# Editing an antibody against the RSC2 BAH domain

The starting design is an antibody Fv seated on a loop of its target, the BAH domain of the chromatin-remodeling subunit RSC2 from Saccharomyces cerevisiae. All structures and binding changes here are computed predictions, unconfirmed by measurement.

Target: ISYHVGDWALLRNQNDPQKPIVGQIFRLWKTPDGKQWLNACWYYRPEQTVHRVDRLFYKNEVMKTGQYRDHLVSNLVGKCYVIHFTRYQRGNPDMKLEGPLFVCEFRYNESDKIFNKIR

Starting design: VH: QVQLVQSGAEVKKPGASVKVSCKASGYTFTSYGINWMRQAPGQGLEWMGWIDPGRELPTYADKFQGRVTFTLDTSISTAYMELSRLRSDDTAVYYCAREDKKDDNNYIGFGIWGQGTLVTVSS VL: DVVMTQSPLSLPVTLGQPASISCRSSQSLLFSDGNTYLHWYLQKPGQSPQLLIYLASNRASGVPDRFSGSGSGTDFTLKISRVEAEDVGVYYCMQNLQLPFTFGQGTKLEIK

Modelled complex:
Amino acid sequence: ISYHVGDWALLRNQNDPQKPIVGQIFRLWKTPDGKQWLNACWYYRPEQTVHRVDRLFYKNEVMKTGQYRDHLVSNLVGKCYVIHFTRYQRGNPDMKLEGPLFVCEFRYNESDKIFNKIR
Amino acid sequence: QVQLVQSGAEVKKPGASVKVSCKASGYTFTSYGINWMRQAPGQGLEWMGWIDPGRELPTYADKFQGRVTFTLDTSISTAYMELSRLRSDDTAVYYCAREDKKDDNNYIGFGIWGQGTLVTVSS
Amino acid sequence: DVVMTQSPLSLPVTLGQPASISCRSSQSLLFSDGNTYLHWYLQKPGQSPQLLIYLASNRASGVPDRFSGSGSGTDFTLKISRVEAEDVGVYYCMQNLQLPFTFGQGTKLEIK
């Protein structure tokens, strides 16, 4: 129920409510009008990238982007978790998760339409 | 050596099914997609579809949708193609092929092919 | 579907002479990554196809330098500078930009 900087979260997706936006919270603040805001680094699902029709993806794969976007805190839908592919290969955490688990191996550069491995 | 070795020739009657295996060796099976093609006698090559081993997710050419099934057994590095309700015009050599990549962004076509499996459908 | 059209369909050639095969696609094969998704295969008699040229102009590993590919957009050419006996077979162009992946009809190269 509480969110902190560095947490992974799902954000309301007006274009597809069944596929919420995957983000990592970078900043939280309030404006003088009392509205609560967050800034999140977006993680793209495969269908949000321009990629080869035959590109391989892991189940529940997301790609880190350079898209940092502001949202009202009221747009938060729930928690999620993103782990690096290397950790995923060694088995999922043996912990109770309060949301879906995603796997990330690549950064997606939207301008160039390329995938760069995260080291 | 990187290889794809297919199962042997099959003779089937119309209405039956056939399942062709494609065993991979010499590479990490789940790191490359497997594509299926066929070639009728005296004819050209025809793409049937492919399977993503990580998502275990097949994609079928529309022509074969509903009759073809692609599956995997990753424990033995083997891909399978099953074609049902066989007709005489399904007589062909069936190929599996690995789509090669030069890096994480550059896919470079079908560099490794199986030896082919002749499936003969006769009434 | 992207239609791939090869010309000629039959190509008799004298040993040691050049050969040229044309492939035309019904749509551009250029992708947003700057690559052109057109490949050439040779199927020698009784064998599986083998990759010759990938991404329009790159030779696959082990392919002699007498083979070259060129072209962009929708018009592509495979050239053999000096045909040898081992070059006999059927040559296919193939696109993998869009599903379904499609092949040209094939060009049968024979020695006169």
């Amino acid at each position: 129920i509480s969110y902190h900087v560095g947490d992974w979260a799902l954000l309301r997706n007006q274009n597809d409510p069944q596929k919420p936006i995957v983000g990592q919270i970078f900043r939280l603040w309030k404006t003088p009008d009392g509205k609560q805001w967050l800034n999140a680094c977006w993680y793209y699902r495969p269908e949000q990238t321009v990629h080869r029709v035959d590109r391989l993806f892991y189940k529940n794969e997301v790609m880190k982007t350079g898209q940092y976007r502001d949202h009202l805190v009221s747009n938060l839908v729930g928690k999620c978790y993103v782990i690096h592919f290397t950790r995923y290969q060694r088995g999922n955490p043996d912990m109770k998760l309060e949301g879906p688990l995603f796997v990330c191996e690549f950064r997606y550069n939207e301008s160039d339409k390329i995938f760069n491995k995260i080291r | 050596q990187v290889q794809l070795v297919q199962s042997g020739a099959e003779v089937k009657k119309p209405g039956a099914s056939v399942k062709v295996s494609c065993k991979a060796s010499g590479y990490t099976f789940t790191s490359y997609g497997i594509n299926w093609m066929r070639q009728a006698p005296g004819q050209g090559l025809e793409w049937m579809g492919w399977i993503d081993p990580g998502r275990e997710l097949p994609t079928y050419a529309d022509k074969f949708q509903g009759r073809v099934t692609f599956t995997l057994d990753t424990s033995i590095s083997t891909a399978y193609m099953e074609l049902s309700r066989l007709r005489s015009d399904d007589t062909a050599v069936y190929y599996c092929a690995r789509e090669d990549k030069k890096d994480d962004n550059n896919y470079i076509g079908f560099g490794i092919w199986g030896q082919g499996t002749l499936v003969t459908v006769s009434s | 579907d992207v239609v791939m059209t090869q010309s000629p369909l039959s190509l008799p050639v004298t040993l040691g002479q050049p050969a040229s095969i044309s492939c035309r696609s019904s749509q551009s094969l250029l992708f947003s990554d700057g690559n052109t998704y057109l490949h050439w295969y040779l199927q020698k008699p009784g064998q599986s196809p083998q990759l010759l040229i990938y991404l329009a102009s790159n030779r696959a590993s082990g392919v002699p330098d007498r083979f070259s590919g060129s072209g962009s957009g929708t018009d592509f050419t495979l050239k053999i500078s000096r045909v040898e006996a081992e070059d006999v077979g059927v040559y296919y162009c193939m696109q993998n930009l869009q599903l379904p992946f499609t092949f040209g009809q094939g060009t049968k190269l024979e020695i006169k």

Numbering is sequential along each chain, not by an antibody scheme.

The light chain gathers around target Arg52 and Val53. Heavy-chain CDR-H2 lies along target Asp54 and Leu56 through Tyr58, while CDR-H3 meets the same loop and reaches the strand residues Phe106, Ile114 and Phe115. Each step edits the working design, the best so far, and is judged against it.

## Step 1

Does the binder bind better with methionine in place of heavy-chain Arg55 and leucine in place of light-chain Phe31?

Result: No, it is predicted to be far worse, and neither edit stays. The arginine lies against target Phe57 and Tyr58, the phenylalanine against target Arg52. The variant cannot be placed reliably, so its contacts offer no explanation.

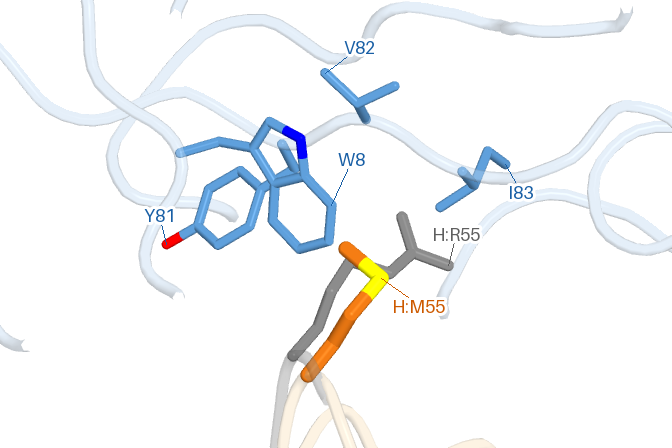
Methionine (orange) in place of heavy-chain Arg55 (gray), with target Trp8, Tyr81, Val82 and Ile83 (blue), the old binder laid onto the new pose. Dashes in these pictures mark polar contacts in a single prediction; the text goes by what most predictions agree on, which may be fewer bonds.

## Step 2

What's the likely effect of lysine in place of heavy-chain Arg55 and leucine in place of heavy-chain Tyr107?

Result: Likely a large loss in binding, so both are dropped. Lysine keeps the positive charge, but leucine lacks the hydroxyl with which tyrosine hydrogen-bonds to the backbone of target Leu56. Without a trustworthy pose, neither edit can be blamed individually.

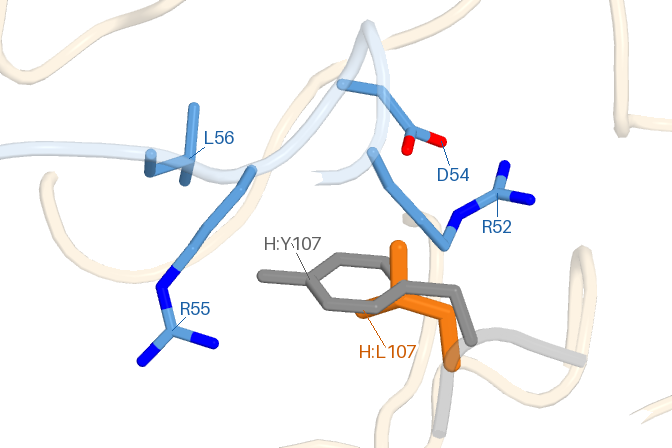
Leucine in place of heavy-chain Tyr107, with target Arg52, Asp54, Arg55 and Leu56.

## Step 3

Do isoleucine in place of heavy-chain Tyr107 and phenylalanine in place of light-chain Leu99 improve binding?

Result: No; predicted binding is neither better nor worse. Isoleucine keeps contact with target Asp54 but gives up Arg55 and the Leu56 hydrogen bond. Phenylalanine covers target Val53, as leucine does. A new backbone hydrogen bond between heavy-chain Gly54 and target Lys59 may offset the losses. The starting design stays.

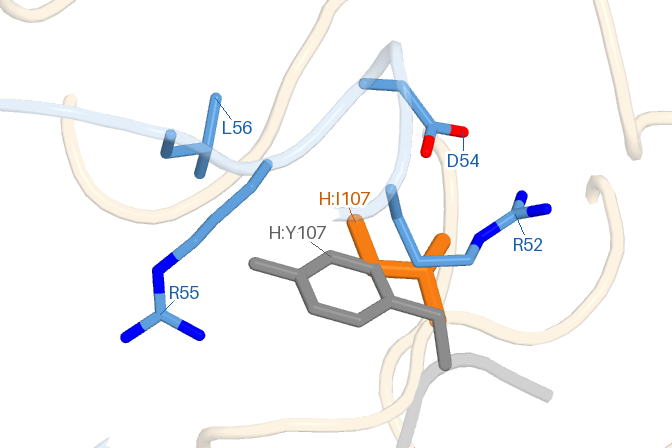
Isoleucine in place of heavy-chain Tyr107, with target Arg52, Asp54, Arg55 and Leu56.

## Step 4

Is binding better with histidine in place of heavy-chain Trp50 and glutamine in place of heavy-chain Asp104?

Result: No, it is computed to be worse, and both are discarded. The smaller, more polar histidine retains target Asp54 but loses Leu56, and heavy-chain Asp52 loses its hydrogen bond to target Phe57. Glutamine adds packing and a hydrogen bond at target Phe115, apparently without compensating.

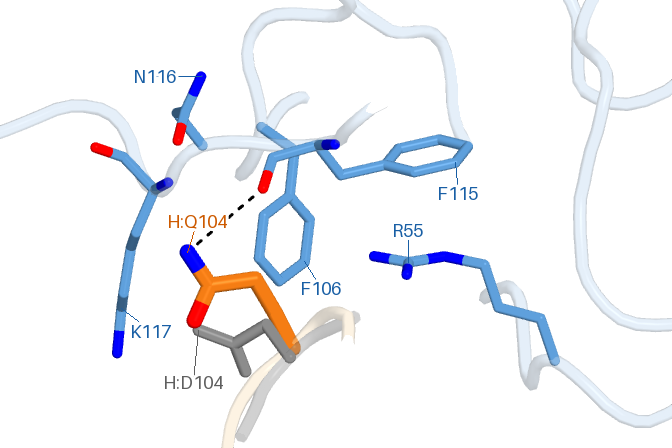
Glutamine in place of heavy-chain Asp104, with target Arg55, Phe106 and Phe115.

## Step 5

What's the likely effect of methionine in place of Trp50, lysine in place of Arg55 and tryptophan in place of Lys102, all heavy-chain edits?

Result: Likely a gain in binding, and all three enter the working design. Flexible, nonpolar methionine preserves contact with target Asp54 and Leu56. The new lysine leaves target Phe57 but keeps Tyr58, reaches Phe85, forms a salt bridge with Glu61 and hydrogen-bonds to Leu56 and Tyr58. Position 102 has no lasting contact before or after.

Nearby, heavy-chain Asp52 lets go, while heavy-chain Gly54 hydrogen-bonds to target Gln89 and heavy-chain Leu57 settles against target Leu56 and Phe57. A better-seated CDR-H2 plausibly explains the gain, though no single edit can claim it.

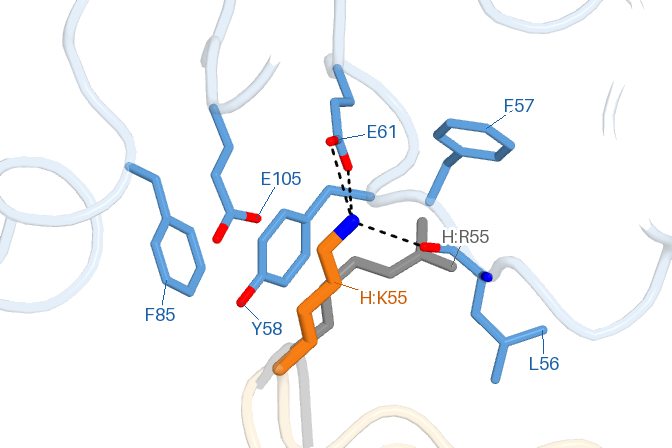
Lysine in place of heavy-chain Arg55, with target Leu56, Tyr58, Glu61 and Phe85, the old binder laid onto the new pose.

## Step 6

Do tryptophan in place of heavy-chain Met50, phenylalanine in place of heavy-chain Glu99 and threonine in place of light-chain Asn96 represent an improvement?

Result: No, a large predicted regression, and none is kept. Glutamate and asparagine both engage target Arg52, while methionine meets target Asp54 and Leu56. Two added aromatic side chains might crowd this area, but the pose is too uncertain to tell.

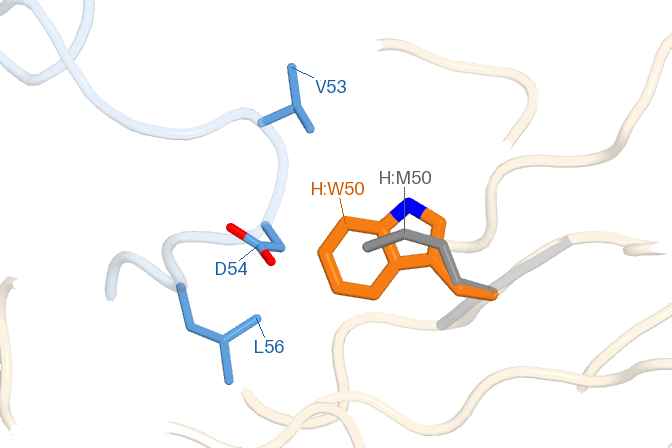
Tryptophan in place of heavy-chain Met50, with target Val53, Asp54 and Leu56, the old binder laid onto the new pose.

## Step 7

Does the binder bind better with glycine in place of heavy-chain Glu99 and tryptophan in place of light-chain Leu99?

Result: No, modelled binding is far worse, so the pair is rejected. Glycine removes the salt bridge to target Arg52, while tryptophan still rests on target Val53. The binder shifts, and heavy-chain Gly54 and Lys55 lose their hydrogen bonds. That displacement may matter more than either local change.

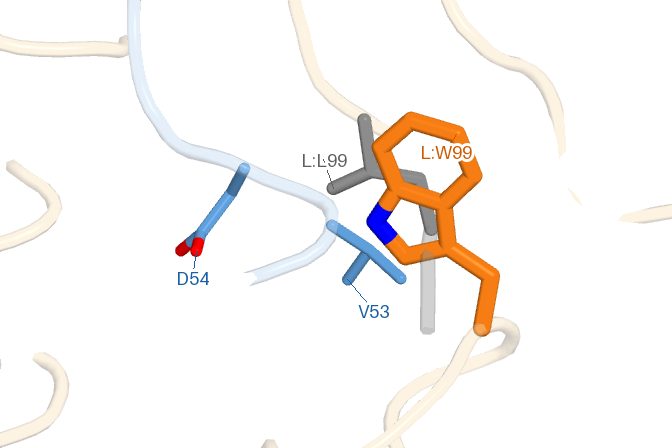
Tryptophan in place of light-chain Leu99, with target Val53 and Asp54.

## Step 8

What's the likely effect of glycine in place of heavy-chain Glu56 and alanine in place of heavy-chain Tyr107?

Result: Likely no real change, and the working design stands. Heavy-chain position 56 has no stable contact either way. Tyrosine presses against target Asp54, whereas alanine only grazes it and Arg52, suggesting that the ring contributes little in this design.

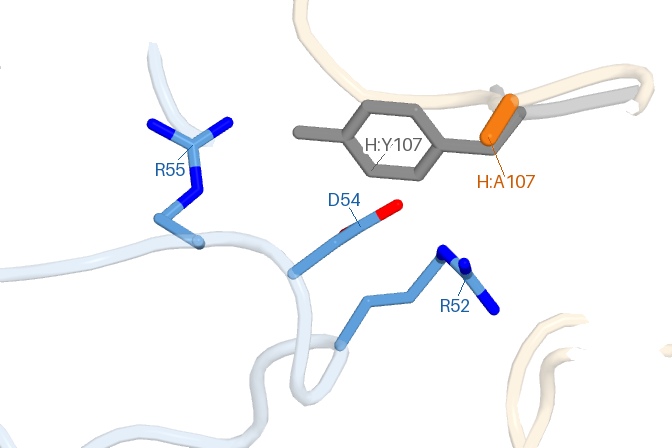
Alanine in place of heavy-chain Tyr107, with target Arg52, Asp54 and Arg55.

## Step 9

Do isoleucine in place of heavy-chain Pro58 and leucine in place of heavy-chain Asp104 improve binding?

Result: No, a large regression is predicted, and both are dropped. Proline only brushes target Leu56; aspartate lies against target Phe106 and hydrogen-bonds through its backbone to target Arg55. No dependable pose emerges with the greasier replacements, leaving the cause open.

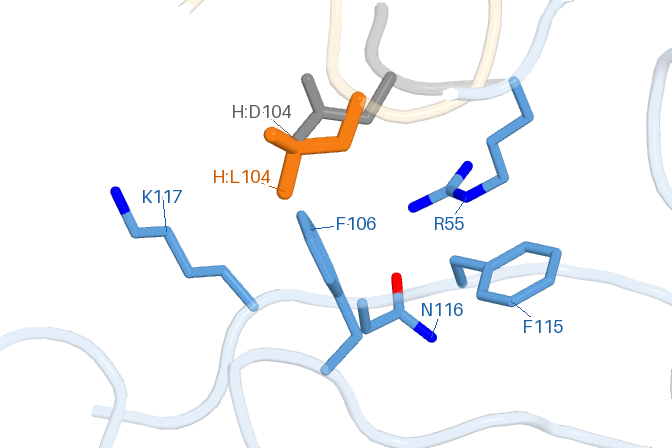
Leucine in place of heavy-chain Asp104, with target Arg55, Phe106 and Phe115.

## Step 10

Is binding better with alanine in place of heavy-chain Pro58 and glycine in place of heavy-chain Glu99?

Result: Yes, it is predicted to be better, and both carry forward. Alanine, like proline, hardly reaches target Leu56. Glycine sacrifices the salt bridge with target Arg52 but removes a negative charge beside target Asp54. Reduced repulsion or a freer backbone may help. The same glycine appears in step 7, so the accompanying edit evidently matters.

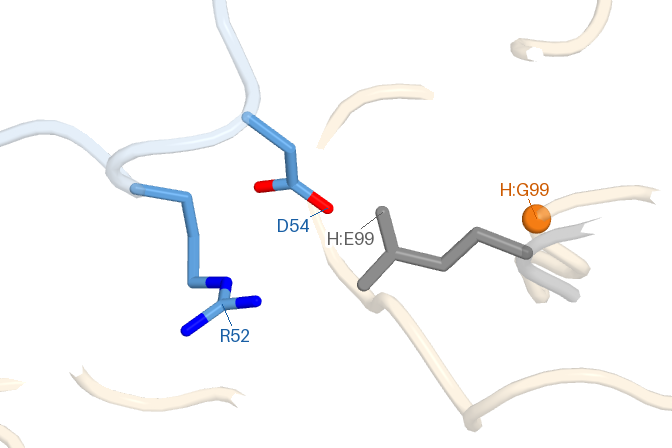
Glycine in place of heavy-chain Glu99, with target Arg52 and Asp54.

## Step 11

What's the likely effect of aspartate in place of heavy-chain Ser31 and tryptophan in place of light-chain Leu99?

Result: Likely no real change, so neither is adopted. Neither serine nor aspartate holds the target. Tryptophan keeps target Val53 and adds Leu56, but heavy-chain Thr59 loses that same leucine, perhaps an even trade.

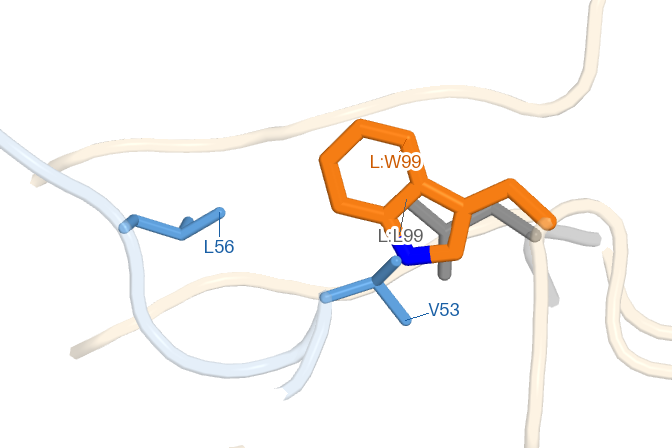
Tryptophan in place of light-chain Leu99, with target Val53 and Leu56.

## Step 12

Do aspartate in place of heavy-chain Ser31, methionine in place of light-chain Ser32 and tryptophan in place of light-chain Leu99 represent an improvement?

Result: No, a slight computed regression, and none stays. Methionine, the only addition to step 11, makes fuller contact with target Val50 than serine does. Tryptophan meets target Val53 and Asp54, and aspartate remains unengaged. Heavy-chain CDR-H2 loses contacts with target Leu56, Phe85 and Gln89, which may outweigh the added packing.

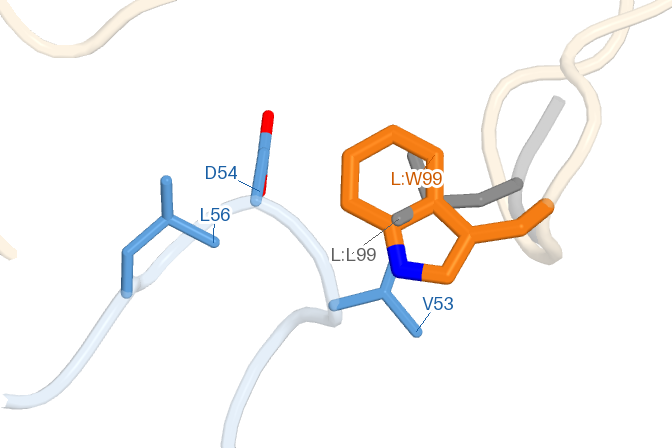
Tryptophan in place of light-chain Leu99, with target Val53, Asp54 and Leu56.

## Step 13

Does the binder bind better with tryptophan in place of heavy-chain Thr59 and glutamate in place of heavy-chain Tyr107?

Result: No, it is expected to bind worse, and both are discarded. Despite its size, tryptophan only skims target Leu56, where threonine fits closely. Glutamate abandons tyrosine's contacts with target Arg52 and Asp54, possibly repelled by the latter. Heavy-chain Asp100 gains a salt bridge to target Arg52, but also approaches the like-charged Asp54.

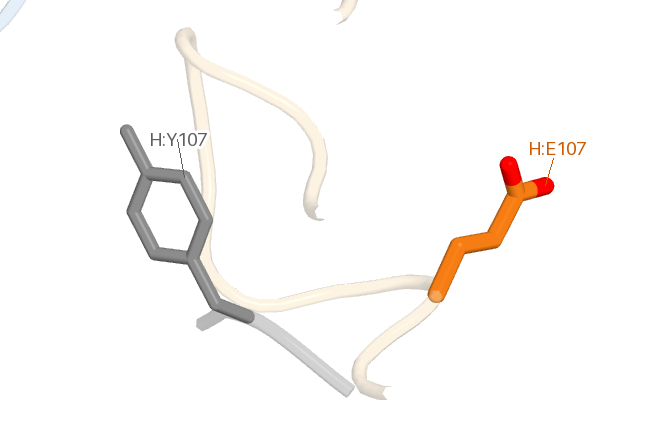
Glutamate in place of heavy-chain Tyr107, the old binder laid onto the new pose, with no target residue near enough to draw.

## Step 14

What's the likely effect of leucine in place of heavy-chain Tyr107 and tryptophan in place of light-chain Leu99?

Result: Likely a loss in binding, so the working design stands. The new leucine keeps target Arg52 but loses Asp54, which tryptophan picks up alongside Val53. Heavy-chain Thr59 and Asp104 lose their packing on target Leu56 and Phe106, respectively. Step 11 tolerates this tryptophan, which casts suspicion on the leucine without isolating it.

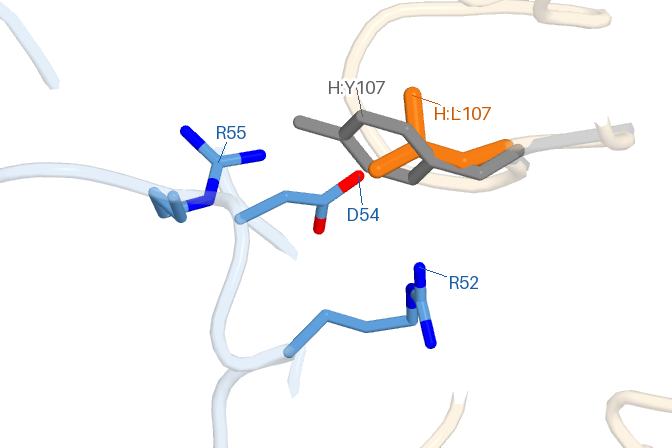
Leucine in place of heavy-chain Tyr107, with target Arg52, Asp54 and Arg55.

## Step 15

Do glutamine in place of light-chain Phe31 and phenylalanine in place of light-chain Leu99 improve binding?

Result: No, a predicted regression, and neither is kept. The original ring covers target Val50, His51 and Arg52, which glutamine scarcely reaches. The new phenylalanine adds target Asp54 to Val53, while heavy-chain Thr59 loses target Leu56. Losing a flat face suited to lying against arginine is a plausible cause.

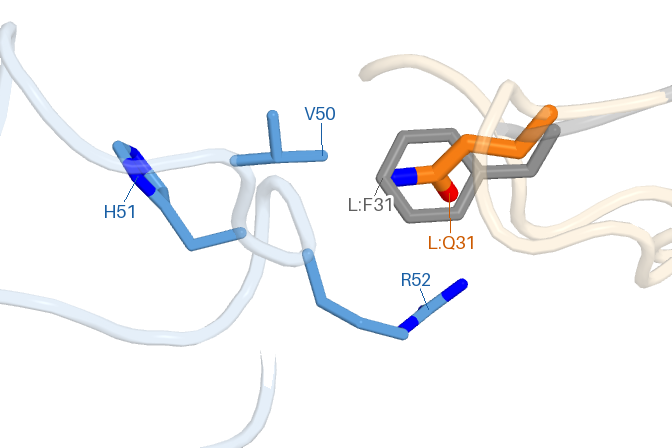
Glutamine in place of light-chain Phe31, with target Val50, His51 and Arg52.

## Step 16

Is binding better with histidine in place of heavy-chain Tyr107 and valine in place of light-chain Asn96?

Result: No, modelled binding is worse, and both are dropped. Valine preserves the hydrogen bond to target Arg52, which uses the binder's backbone. Histidine also keeps Arg52, but both it and heavy-chain Met50 lose target Asp54. CDR-H3 contacts rearrange and the bond to target Gln89 disappears, so the cost may be spread across the interface.

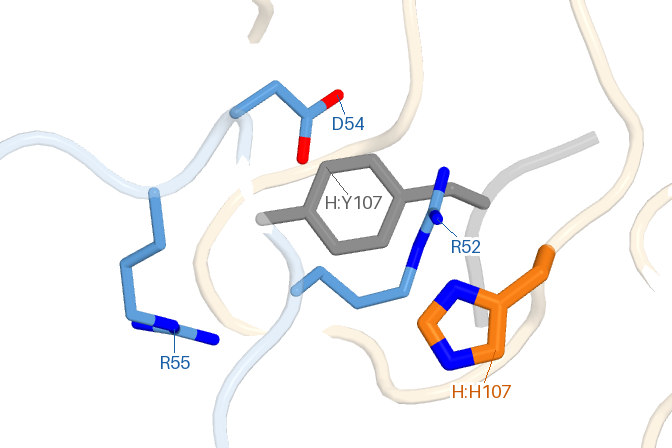
Histidine in place of heavy-chain Tyr107, with target Arg52, Asp54 and Arg55.

## Step 17

What's the likely effect of isoleucine in place of heavy-chain Leu57 and threonine in place of light-chain Asn96?

Result: Likely a slight gain in binding, and both are kept. Isoleucine covers the same hydrophobic stretch as leucine, target Leu56 through Tyr58. Threonine retains the backbone hydrogen bond to target Arg52, and light-chain Leu97 adds its own. This may narrowly outweigh the bond lost between heavy-chain Lys55 and target Tyr58.

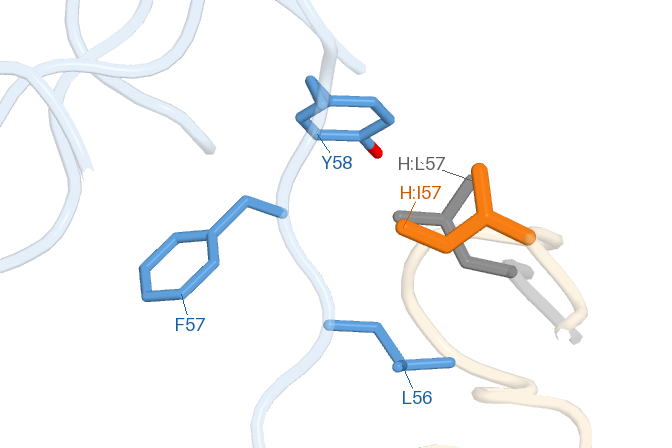
Isoleucine in place of heavy-chain Leu57, with target Leu56, Phe57 and Tyr58.

## The final design

The design from step 17 is the best overall, with a confidently modelled interface and far better predicted binding than the start. It carries heavy-chain Met50, Lys55, Ile57, Ala58, Gly99 and Trp102, plus light-chain Thr96.

Final design: VH: QVQLVQSGAEVKKPGASVKVSCKASGYTFTSYGINWMRQAPGQGLEWMGMIDPGKEIATYADKFQGRVTFTLDTSISTAYMELSRLRSDDTAVYYCARGDKWDDNNYIGFGIWGQGTLVTVSS VL: DVVMTQSPLSLPVTLGQPASISCRSSQSLLFSDGNTYLHWYLQKPGQSPQLLIYLASNRASGVPDRFSGSGSGTDFTLKISRVEAEDVGVYYCMQTLQLPFTFGQGTKLEIK

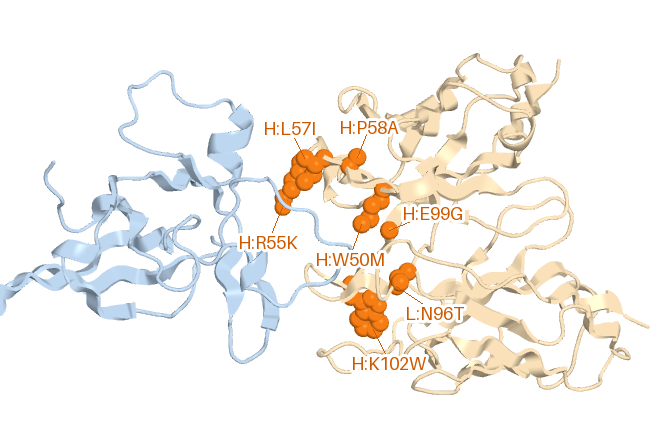
The final complex, with the target pale blue, the binder pale orange and side chains that differ from the start as orange spheres.

## What this target wants

The predictions favor a heavy-chain CDR-H2 fitted closely to target Leu56 through Tyr58: nonpolar side chains at 50 and 57, a compact threonine at 59, and lysine at 55 reaching target Glu61. They also favor small heavy-chain residues at 58 and 99 together, which removes an acid beside target Asp54. These gains come from combinations, so individual contributions remain uncertain.

Around target Arg52, the favored design offers aromatic rings from light-chain Phe31 and Tyr37 and heavy-chain Tyr107, with backbone hydrogen bonds from light-chain 96 and 97. Heavy-chain Tyr107 tolerates some replacements early, but every variant lacking it after step 10 fares worse. Small, polar heavy-chain Asp104 and Asn105 hold the target's strands.

The predictions give no support to enlarging light-chain Leu99, which already covers target Val53. They argue against adding negative charge near target Asp54, and against gaining local packing at the expense of CDR-H2's contacts.